Nanobody design against a Streptomyces DUF6415 protein

The target is a DUF6415 family natural product biosynthesis protein from Streptomyces albidoflavus, or possibly one domain of it. The site is a helical surface where small and hydrophobic side chains lie among charged ones. All structures and binding outcomes here are computed predictions, not measurements.

Target sequence: MPTTETIEDLIEEGLRQGPVPSYVRVGQLNQAIRTEVARAIPLVTARAEHLPDTQRAEISAAIAAAERTLAGGLGDGLVSAVAHVQLLARHARTLRSYEPDAT

Starting nanobody, 119 residues: EVQLVESGGGVVQPGGSLRLSCAASGSTISGSLMAWYRQAPGKQRELVALIALDGGTESADSVKGRFTISRVNAKDTVYLQMNSLRPEDTALYYCYMLNIVPGAAGSYWGQGTLVTVSS

This is the structural model for those sequences.
């Protein structure tokens, strides 16, 4: 498998509405994207603590939704596994949009 | 019942070092992201450092080069090595665990360990 893929590339693949990936590929996407969602949560949590109540509530809801998805797994087949990975990818995109700027 | 117990806090002079430990019980840490936060008096809580499941780390700019997070999964323990301590590092330091194993997922906080940097 390619080792030069960025997390951004993997998130985009997870979001893709095209041909269904193999079960092996879905597993690889699941592992990488779950790790990225987990990485983003503490960063976004810390940022939210410095924001007004309405913005903090929005971000807290996004975190709670991501945590609910993390509590589940791939399910009992390729269709459910693809759906799970797509939902993880949406969470990763949303949480990354809330991360503090690198500067 | 998952519990996180921090230890290693104390009083130290500027320039000194401390090593914080966080021991998990009721769950292994191998399936979890681990992090340290701190809250100084009168300030909001901030992320200090995190360590992901794959061992990747990130640290706040204010502590980069001085603080190192590490984990020993076999001991279910995460550490924060704090070097070159400054008075502004004075805070209550909290361990945080985000377990992402399906069926066992959850987030947990320790009660904190106090670090005071005082001349």
């Amino acid at each position: 498998m390619p080792t030069t893929e960025t997390i951004e590339d993997l998130i985009e693949e997870g979001l893709r509405q095209g041909p269904v990936p193999s079960y092996v590929r879905v597993g690889q996407l699941n592992q990488a994207i779950r790790t990225e969602v987990a990485r983003a949560i503490p960063l976004v949590t810390a940022r939210a603590e410095h924001l007004p109540d309405t913005q903090r509530a929005e971000i807290s809801a996004a975190i709670a939704a991501a945590e609910r998805t993390l509590a589940g797994g791939l399910g009992d087949g390729l269709v459910s596994a693809v759906a799970h990975v797509q939902l993880l990818a949406r969470h990763a995109r949303t949480l990354r949009s809330y991360e503090p700027d690198a500067t | 019942e998952v519990q996180l117990v921090e230890s290693g806090g104390g009083v130290v002079q500027p320039g000194g070092s401390l090593r914080l430990s966080c021991a998990a019980s009721g769950s292994t840490i191998s399936g979890s992201l681990m992090a340290w936060y701190r809250q100084a008096p009168g300030k909001q809580r901030e992320l200090v450092a995190l360590i992901a499941l794959d061992g990747g780390t990130e640290s706040a700019d204010s502590v980069k080069g001085r603080f190192t997070i590490s984990r020993v999964n076999a001991k279910d323990t995460v550490y924060l090595q704090m070097n070159s301590l400054r008075p502004e590092d004075t805070a209550l330091y909290y361990c945080y665990m985000l377990n992402i194993v399906p069926g066992a997922a959850g987030s947990y906080w320790g009660q904190g360990t106090l670090v005071t940097v005082s001349s």

Numbering is sequential along each chain and follows no antibody scheme. In the starting model, binder Leu33, Leu47, Leu50 and Leu98 cover a patch formed by target Ala38, Arg39, Ile41, Pro42 and Leu43. The nanobody's framework reaches target Ala46, Glu49 and His50, while its CDR3 loop meets Arg34 and the stretch from Leu70 to Gly73. Each round mutates the working design, the best so far, and is compared with it.

Round 1, p.Ile100Glu + p.Pro102Asn, scores far below the working design. In CDR3, Ile100 rests against target Arg34, Ala38 and Leu70 and hydrogen-bonds to Arg34 through its backbone, while Pro102 lies against Arg34, Gly72 and Gly73. The variant cannot be placed reliably on the target. Glutamate might pair with the arginine, but losing nonpolar surface and proline's rigidity may cost more.

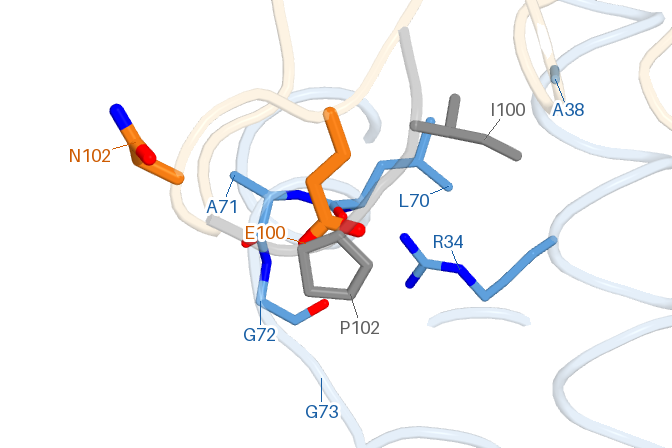
p.Ile100Glu + p.Pro102Asn overlaid on the earlier pose near target Arg34, Ala38 and Leu70, with old side chains gray, new ones orange and target residues blue. Throughout, dashed lines are the polar contacts of just the one model drawn; only those that persist from model to model count as bonds in the text.

Round 2 tries p.Leu33Ala + p.Leu50Phe + p.Glu58Asp and scores far below the working design, with no dependable binding mode. Leu33 in CDR1 covers target Ala38, Arg39 and Pro42. In CDR2, Leu50 meets Pro42 and Leu43, and Glu58 forms a salt bridge with Arg39. Alanine may leave a gap, phenylalanine may crowd the helix, and aspartate may keep the charge without the reach.

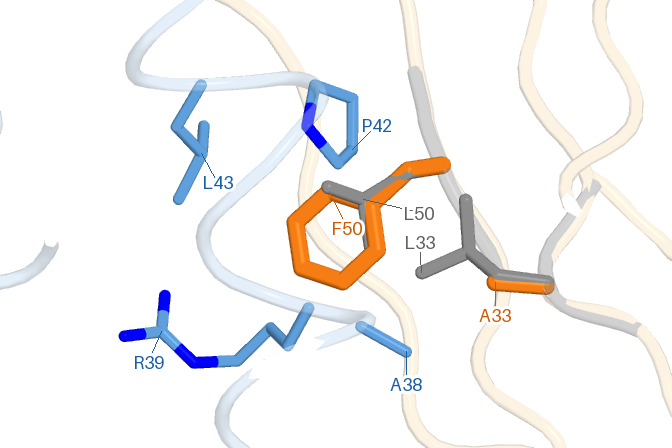
p.Leu50Phe + p.Leu33Ala overlaid on the earlier pose beside target Ala38, Arg39, Pro42 and Leu43.

In round 3, p.Leu50Phe + p.Ala105Trp scores far below the working design. Ala105 in CDR3 sits against target Ala71, a contact between small side chains. With aromatic rings both there and at binder position 50, the pose becomes uncertain, perhaps because neither spot has room for one.

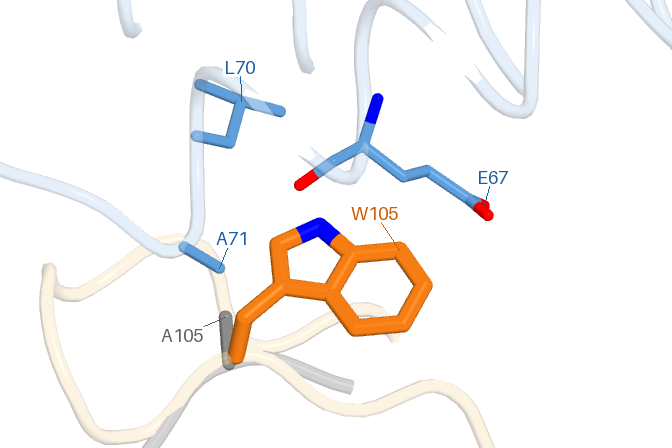
p.Ala105Trp overlaid on the earlier pose beside target Glu67, Leu70 and Ala71.

Round 4 combines p.Glu58Ile + p.Ile100Tyr + p.Pro102Thr and also scores far below the working design. Isoleucine cannot form the salt bridge to target Arg39, and the CDR3 residues facing target Arg34 become bulkier at 100 and more flexible at 102. No reliable complex emerges to show which matters most.

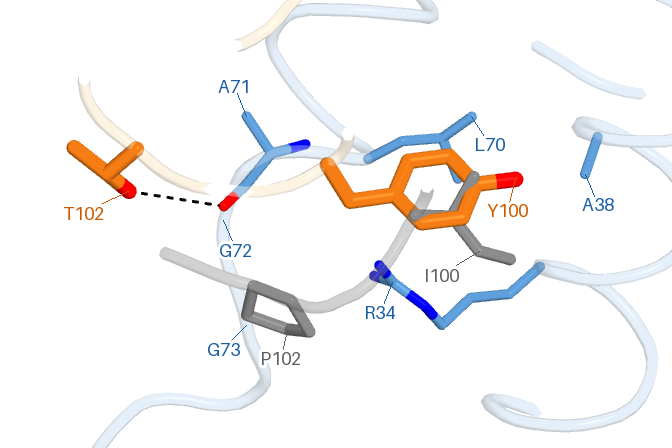
p.Ile100Tyr + p.Pro102Thr near target Arg34, Ala38, Leu70 and Gly72.

With p.Leu33Ile + p.Leu98Arg + p.Gly103Leu, round 5 scores far below the working design and has no trustworthy pose. Leu98 in CDR3 lies on target Ala38 and Ile41, a nonpolar spot that probably suits arginine poorly. Gly103 makes a backbone-to-backbone hydrogen bond with target Ala71, which an added side chain could disturb. Isoleucine at 33 moves the branch point closer to the binder's backbone.

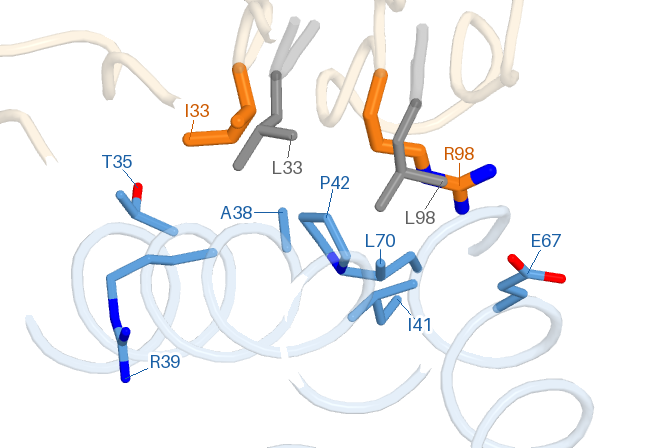
p.Leu98Arg + p.Leu33Ile near target Ala38, Arg39, Ile41 and Pro42.

Round 6, p.Leu98Asn + p.Ile100Glu, scores far below the working design. The original residues together cover target Ala38, Ile41 and Leu70. Polar replacements are costly to strip of water and gain little from that surface, which may be why the placement becomes doubtful.

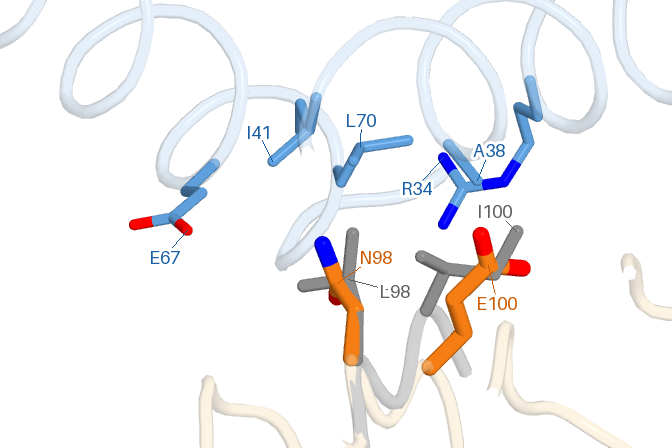
p.Ile100Glu + p.Leu98Asn overlaid on the earlier pose near target Arg34, Ala38, Ile41 and Leu70.

For round 7, p.Asp54Glu + p.Ile100Asp + p.Pro102Leu scores far below the working design, again without a settled pose. Asp54 in CDR2 only grazes target Thr35, so the CDR3 mutations are the likelier cause. As in round 1, an acid at 100 near target Arg34 comes with no sign of benefit.

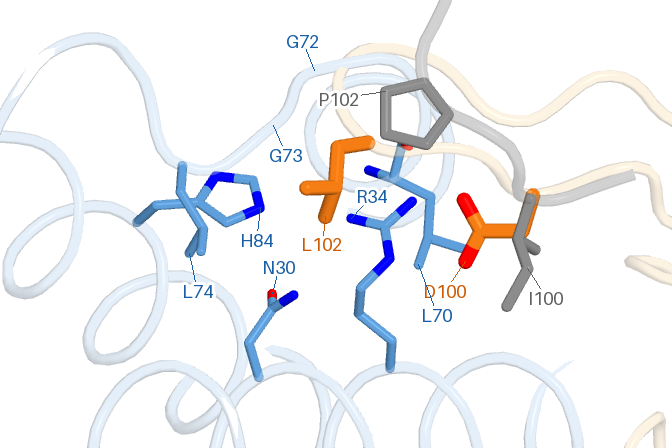
p.Ile100Asp + p.Pro102Leu overlaid on the earlier pose near target Arg34, Leu70, Gly72 and Gly73.

Round 8 brings p.Ile100Leu + p.Ala105Ser, which scores far below the working design. Leucine keeps the hydrophobicity facing target Ala38 and Leu70, and serine adds only a hydroxyl beside target Ala71, yet the model finds no convincing arrangement. Isoleucine's particular shape may matter, or position 105 may need to stay small and nonpolar.

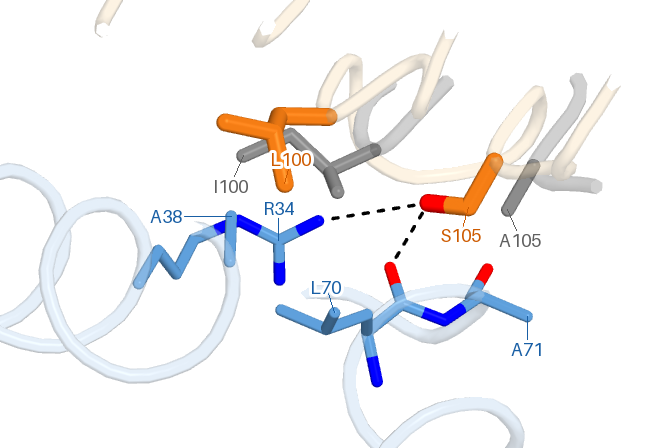
p.Ile100Leu + p.Ala105Ser near target Arg34, Ala38, Leu70 and Ala71.

In round 9, p.Leu33Ile + p.Tyr96Ala + p.Gly103Asp scores far below the working design. Tyr96, at the base of CDR3, brushes target Ile41, Pro42 and Glu67, and alanine removes its ring. Aspartate adds a charge beside the backbone bond to target Ala71, and isoleucine reshapes the side chain over Ala38. Any of these could account for the unresolved pose.

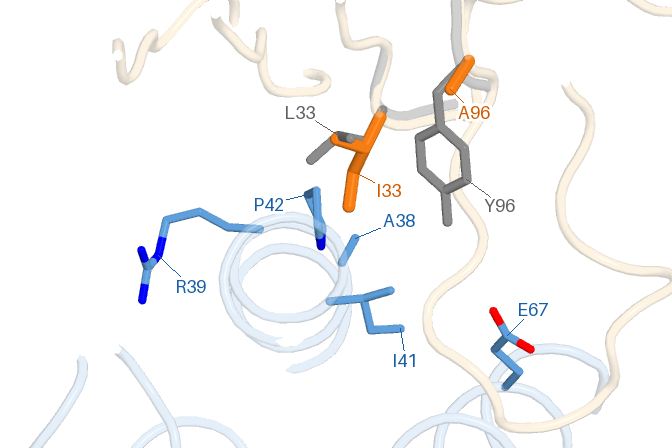
p.Leu33Ile + p.Tyr96Ala overlaid on the earlier pose near target Ala38, Ile41, Pro42 and Glu67.

Round 10, p.Leu33Val + p.Ala52Gly, scores above the working design and replaces it. Val33 keeps the contact with target Ala38 but gives up Arg39 and Pro42, and binder Leu47 also loses Pro42. Position 52 in CDR2 has no lasting target contact before or after. These losses do not explain the gain, although the smaller residues might let the loops settle more comfortably.

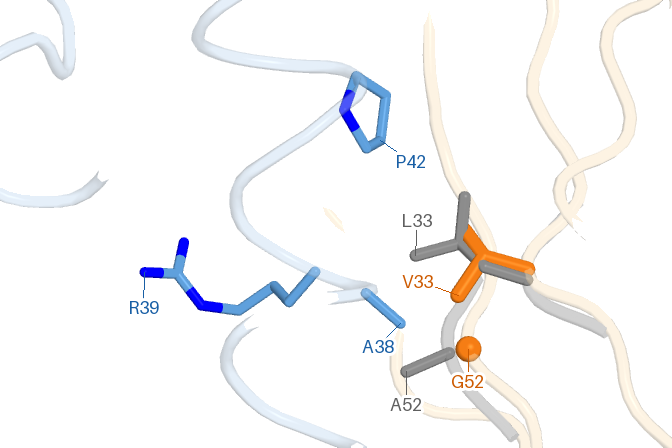
p.Leu33Val + p.Ala52Gly with target Ala38, Arg39 and Pro42.

Round 11 applies p.Leu50Val + p.Glu58Trp + p.Pro102Leu and scores far below the new working design. Valine shortens the side chain facing target Pro42 and Leu43, tryptophan removes the charge paired with Arg39, and leucine loosens the loop beside Gly72 and Gly73. The variant has no credible docked position, and the causes cannot be separated.

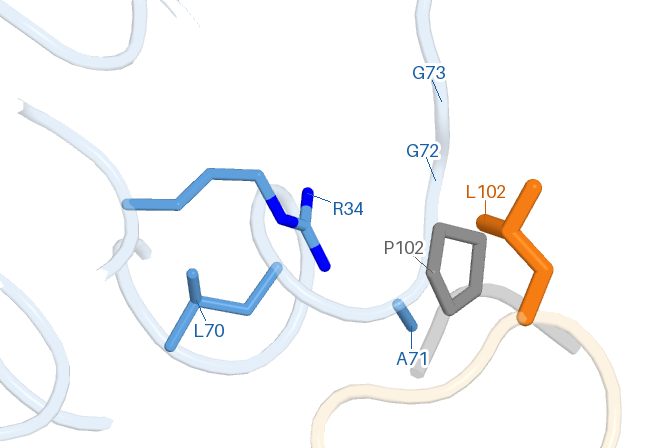
p.Pro102Leu near target Arg34, Ala71, Gly72 and Gly73.

With p.Pro102Ile + p.Gly103Phe, round 12 scores below the working design. Ile102 still lies against target Gly72 and Gly73 but loses Arg34. Phe103 only skims target Ala71, and the backbone hydrogen bond is gone. Proline and glycine may together shape a turn that brings the loop close enough to make it.

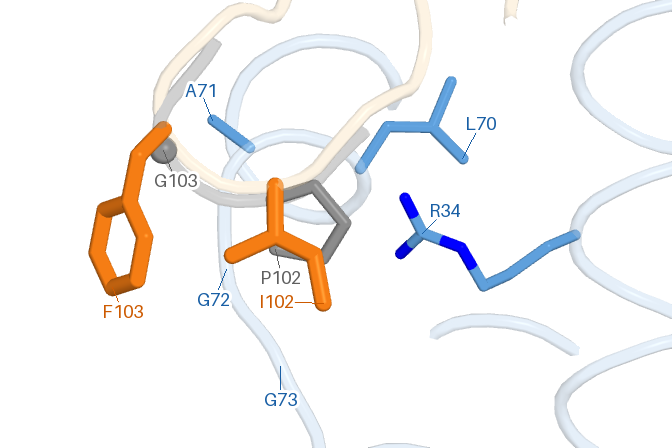
p.Pro102Ile + p.Gly103Phe near target Arg34, Ala71, Gly72 and Gly73.

Round 13, p.Ile100Leu + p.Ser107Asp, scores far below the working design and cannot be placed with confidence. Ser107 in CDR3 hydrogen-bonds to target Glu67, so aspartate likely swaps a donor for a repelling charge. Leucine at 100 also appears in round 8 and may share the blame.

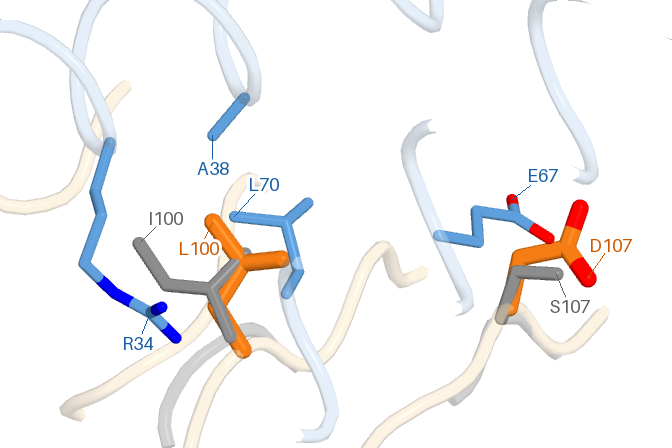
p.Ile100Leu + p.Ser107Asp overlaid on the earlier pose near target Arg34, Ala38, Glu67 and Leu70.

In round 14, p.Asn99Leu + p.Ser107Thr scores above the working design, and both mutations are kept. Threonine retains a hydroxyl and the hydrogen bond to target Glu67, while CDR3 position 99 has no persistent target contact as either residue. Elsewhere, binder Leu53 gains target Thr35 and Ala38, and Asp54 settles against Thr35. Binder Leu50 loses Pro42, and Ile100 loses Ala38 and its backbone bond to Arg34. The predicted gain may come from this shift toward CDR2, though neither mutation can be credited alone.

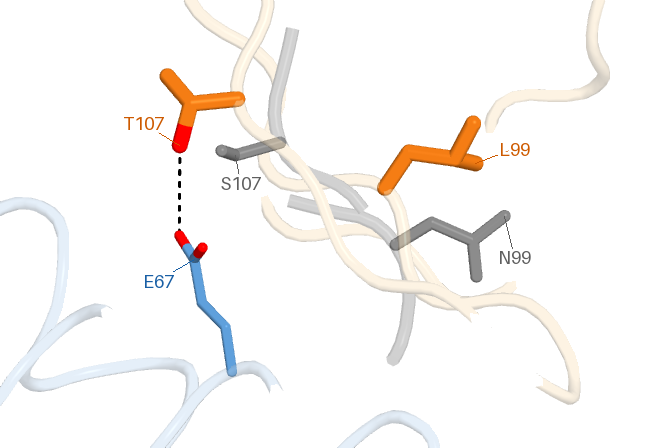
p.Ser107Thr + p.Asn99Leu with target Glu67.

Round 15, p.Ser30Ile + p.Ala104Ser + p.Gly106Arg, scores above the working design and is carried forward. Position 30 in CDR1 and position 106 in CDR3 stay out of regular contact, and Ser104 grazes target Ala71 as alanine does. Framework Arg45 gains close contact with target Glu49, while binder Leu98 loses a contact with Glu67. The contacts give no clear explanation, and an indirect effect on loop shape is possible.

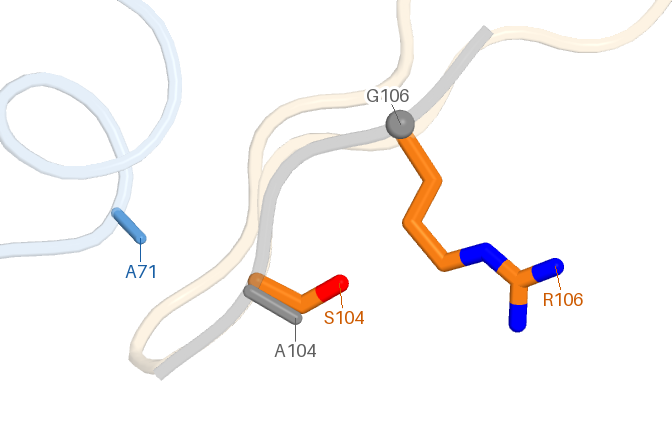
p.Ala104Ser + p.Gly106Arg with target Ala71.

For round 16, p.Leu53Tyr + p.Asp54Leu + p.Gly103Tyr scores far below the working design, with no reliable pose. Leu53 and Asp54 now sit against target Thr35, with Leu53 also on Ala38, and larger residues may not fit there. Tyrosine at 103 may disrupt the backbone bond to target Ala71, which is also lost in the phenylalanine variant of round 12.

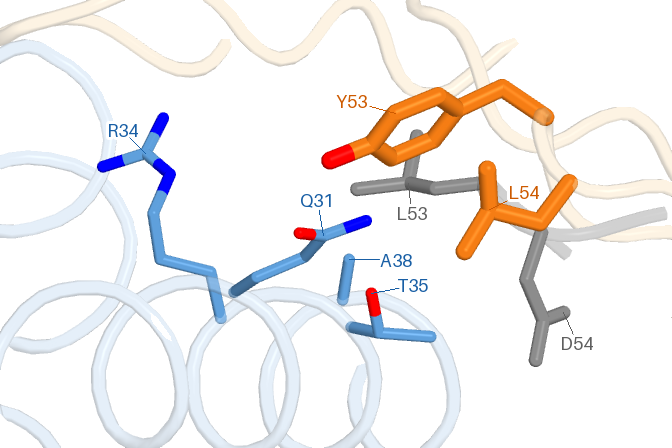
p.Leu53Tyr + p.Asp54Leu overlaid on the earlier pose near target Arg34, Thr35 and Ala38.

Round 17, p.Val33Ile + p.Asp54Ala, scores far below the working design. Isoleucine adds a carbon against target Ala38, alanine trims the side chain touching Thr35, and the binding mode becomes uncertain. Every variant with Ile33 fares badly, always alongside other mutations. Since leucine is tolerated there, shape is a likelier problem than size alone.

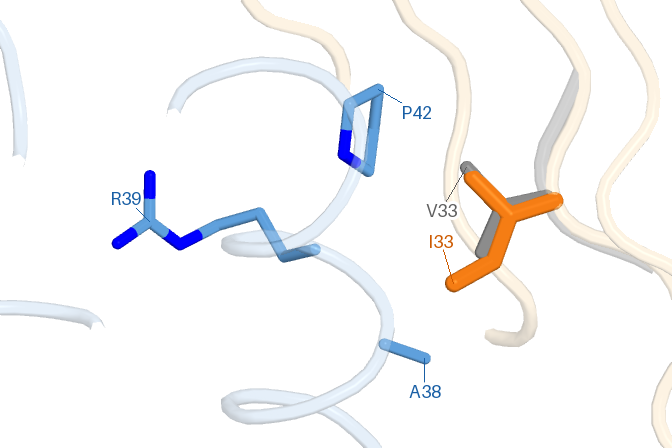
p.Val33Ile overlaid on the earlier pose beside target Ala38, Arg39 and Pro42.

The best design overall comes from round 15 and carries p.Ser30Ile + p.Leu33Val + p.Ala52Gly + p.Asn99Leu + p.Ala104Ser + p.Gly106Arg + p.Ser107Thr. It scores far above the starting nanobody, and its interface is predicted with confidence.

Final sequence: EVQLVESGGGVVQPGGSLRLSCAASGSTIIGSVMAWYRQAPGKQRELVALIGLDGGTESADSVKGRFTISRVNAKDTVYLQMNSLRPEDTALYYCYMLLIVPGSARTYWGQGTLVTVSS

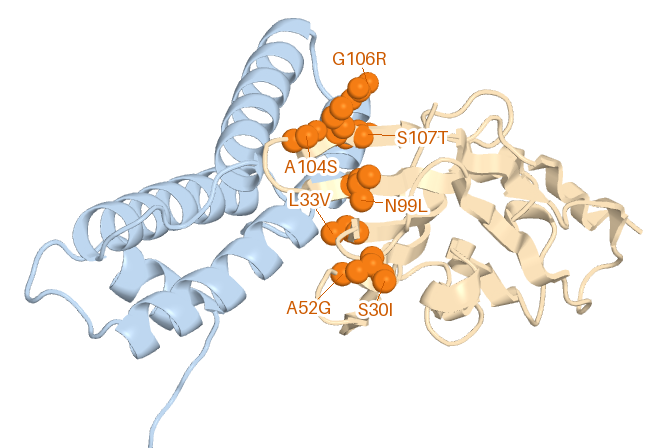
The whole final complex, with the target pale blue, the binder pale orange and side chains that differ from the start as orange spheres.

On this target, the predictions favor compact aliphatic side chains over the central helical patch. Binder Val33, Leu53 and Leu98 meet target Ala38, with Leu98 also on Ile41. Binder Leu50 covers Arg39 and Leu43, while Leu47, Tyr37 and Tyr96 meet Pro42, and Tyr37 also hydrogen-bonds to its backbone. In CDR3, the models favor Ile100 against target Leu70, proline at 102, a small Ala105 beside Glu67, and glycine at 103 for the backbone bond to Ala71.

Around that core, the favored polar partners are binder Glu58 for target Arg39, a serine or threonine hydroxyl at 107 for Glu67, and Asp54 against Thr35. Framework Gln44 and Arg45, never mutated, hold target Glu49 and His50 through hydrogen bonds and a salt bridge.

The predictions argue against polar or charged residues at binder positions 98 and 100, new aromatic bulk at 50, 53, 100 or 105, any side chain at 103, isoleucine at 33, an acid at 107, and replacing Glu58 or Pro102. Each warning rests on combined mutations, so none is isolated. The modelled gains come from conservative substitutions at the interface together with changes at loop positions that make little or no contact with the target.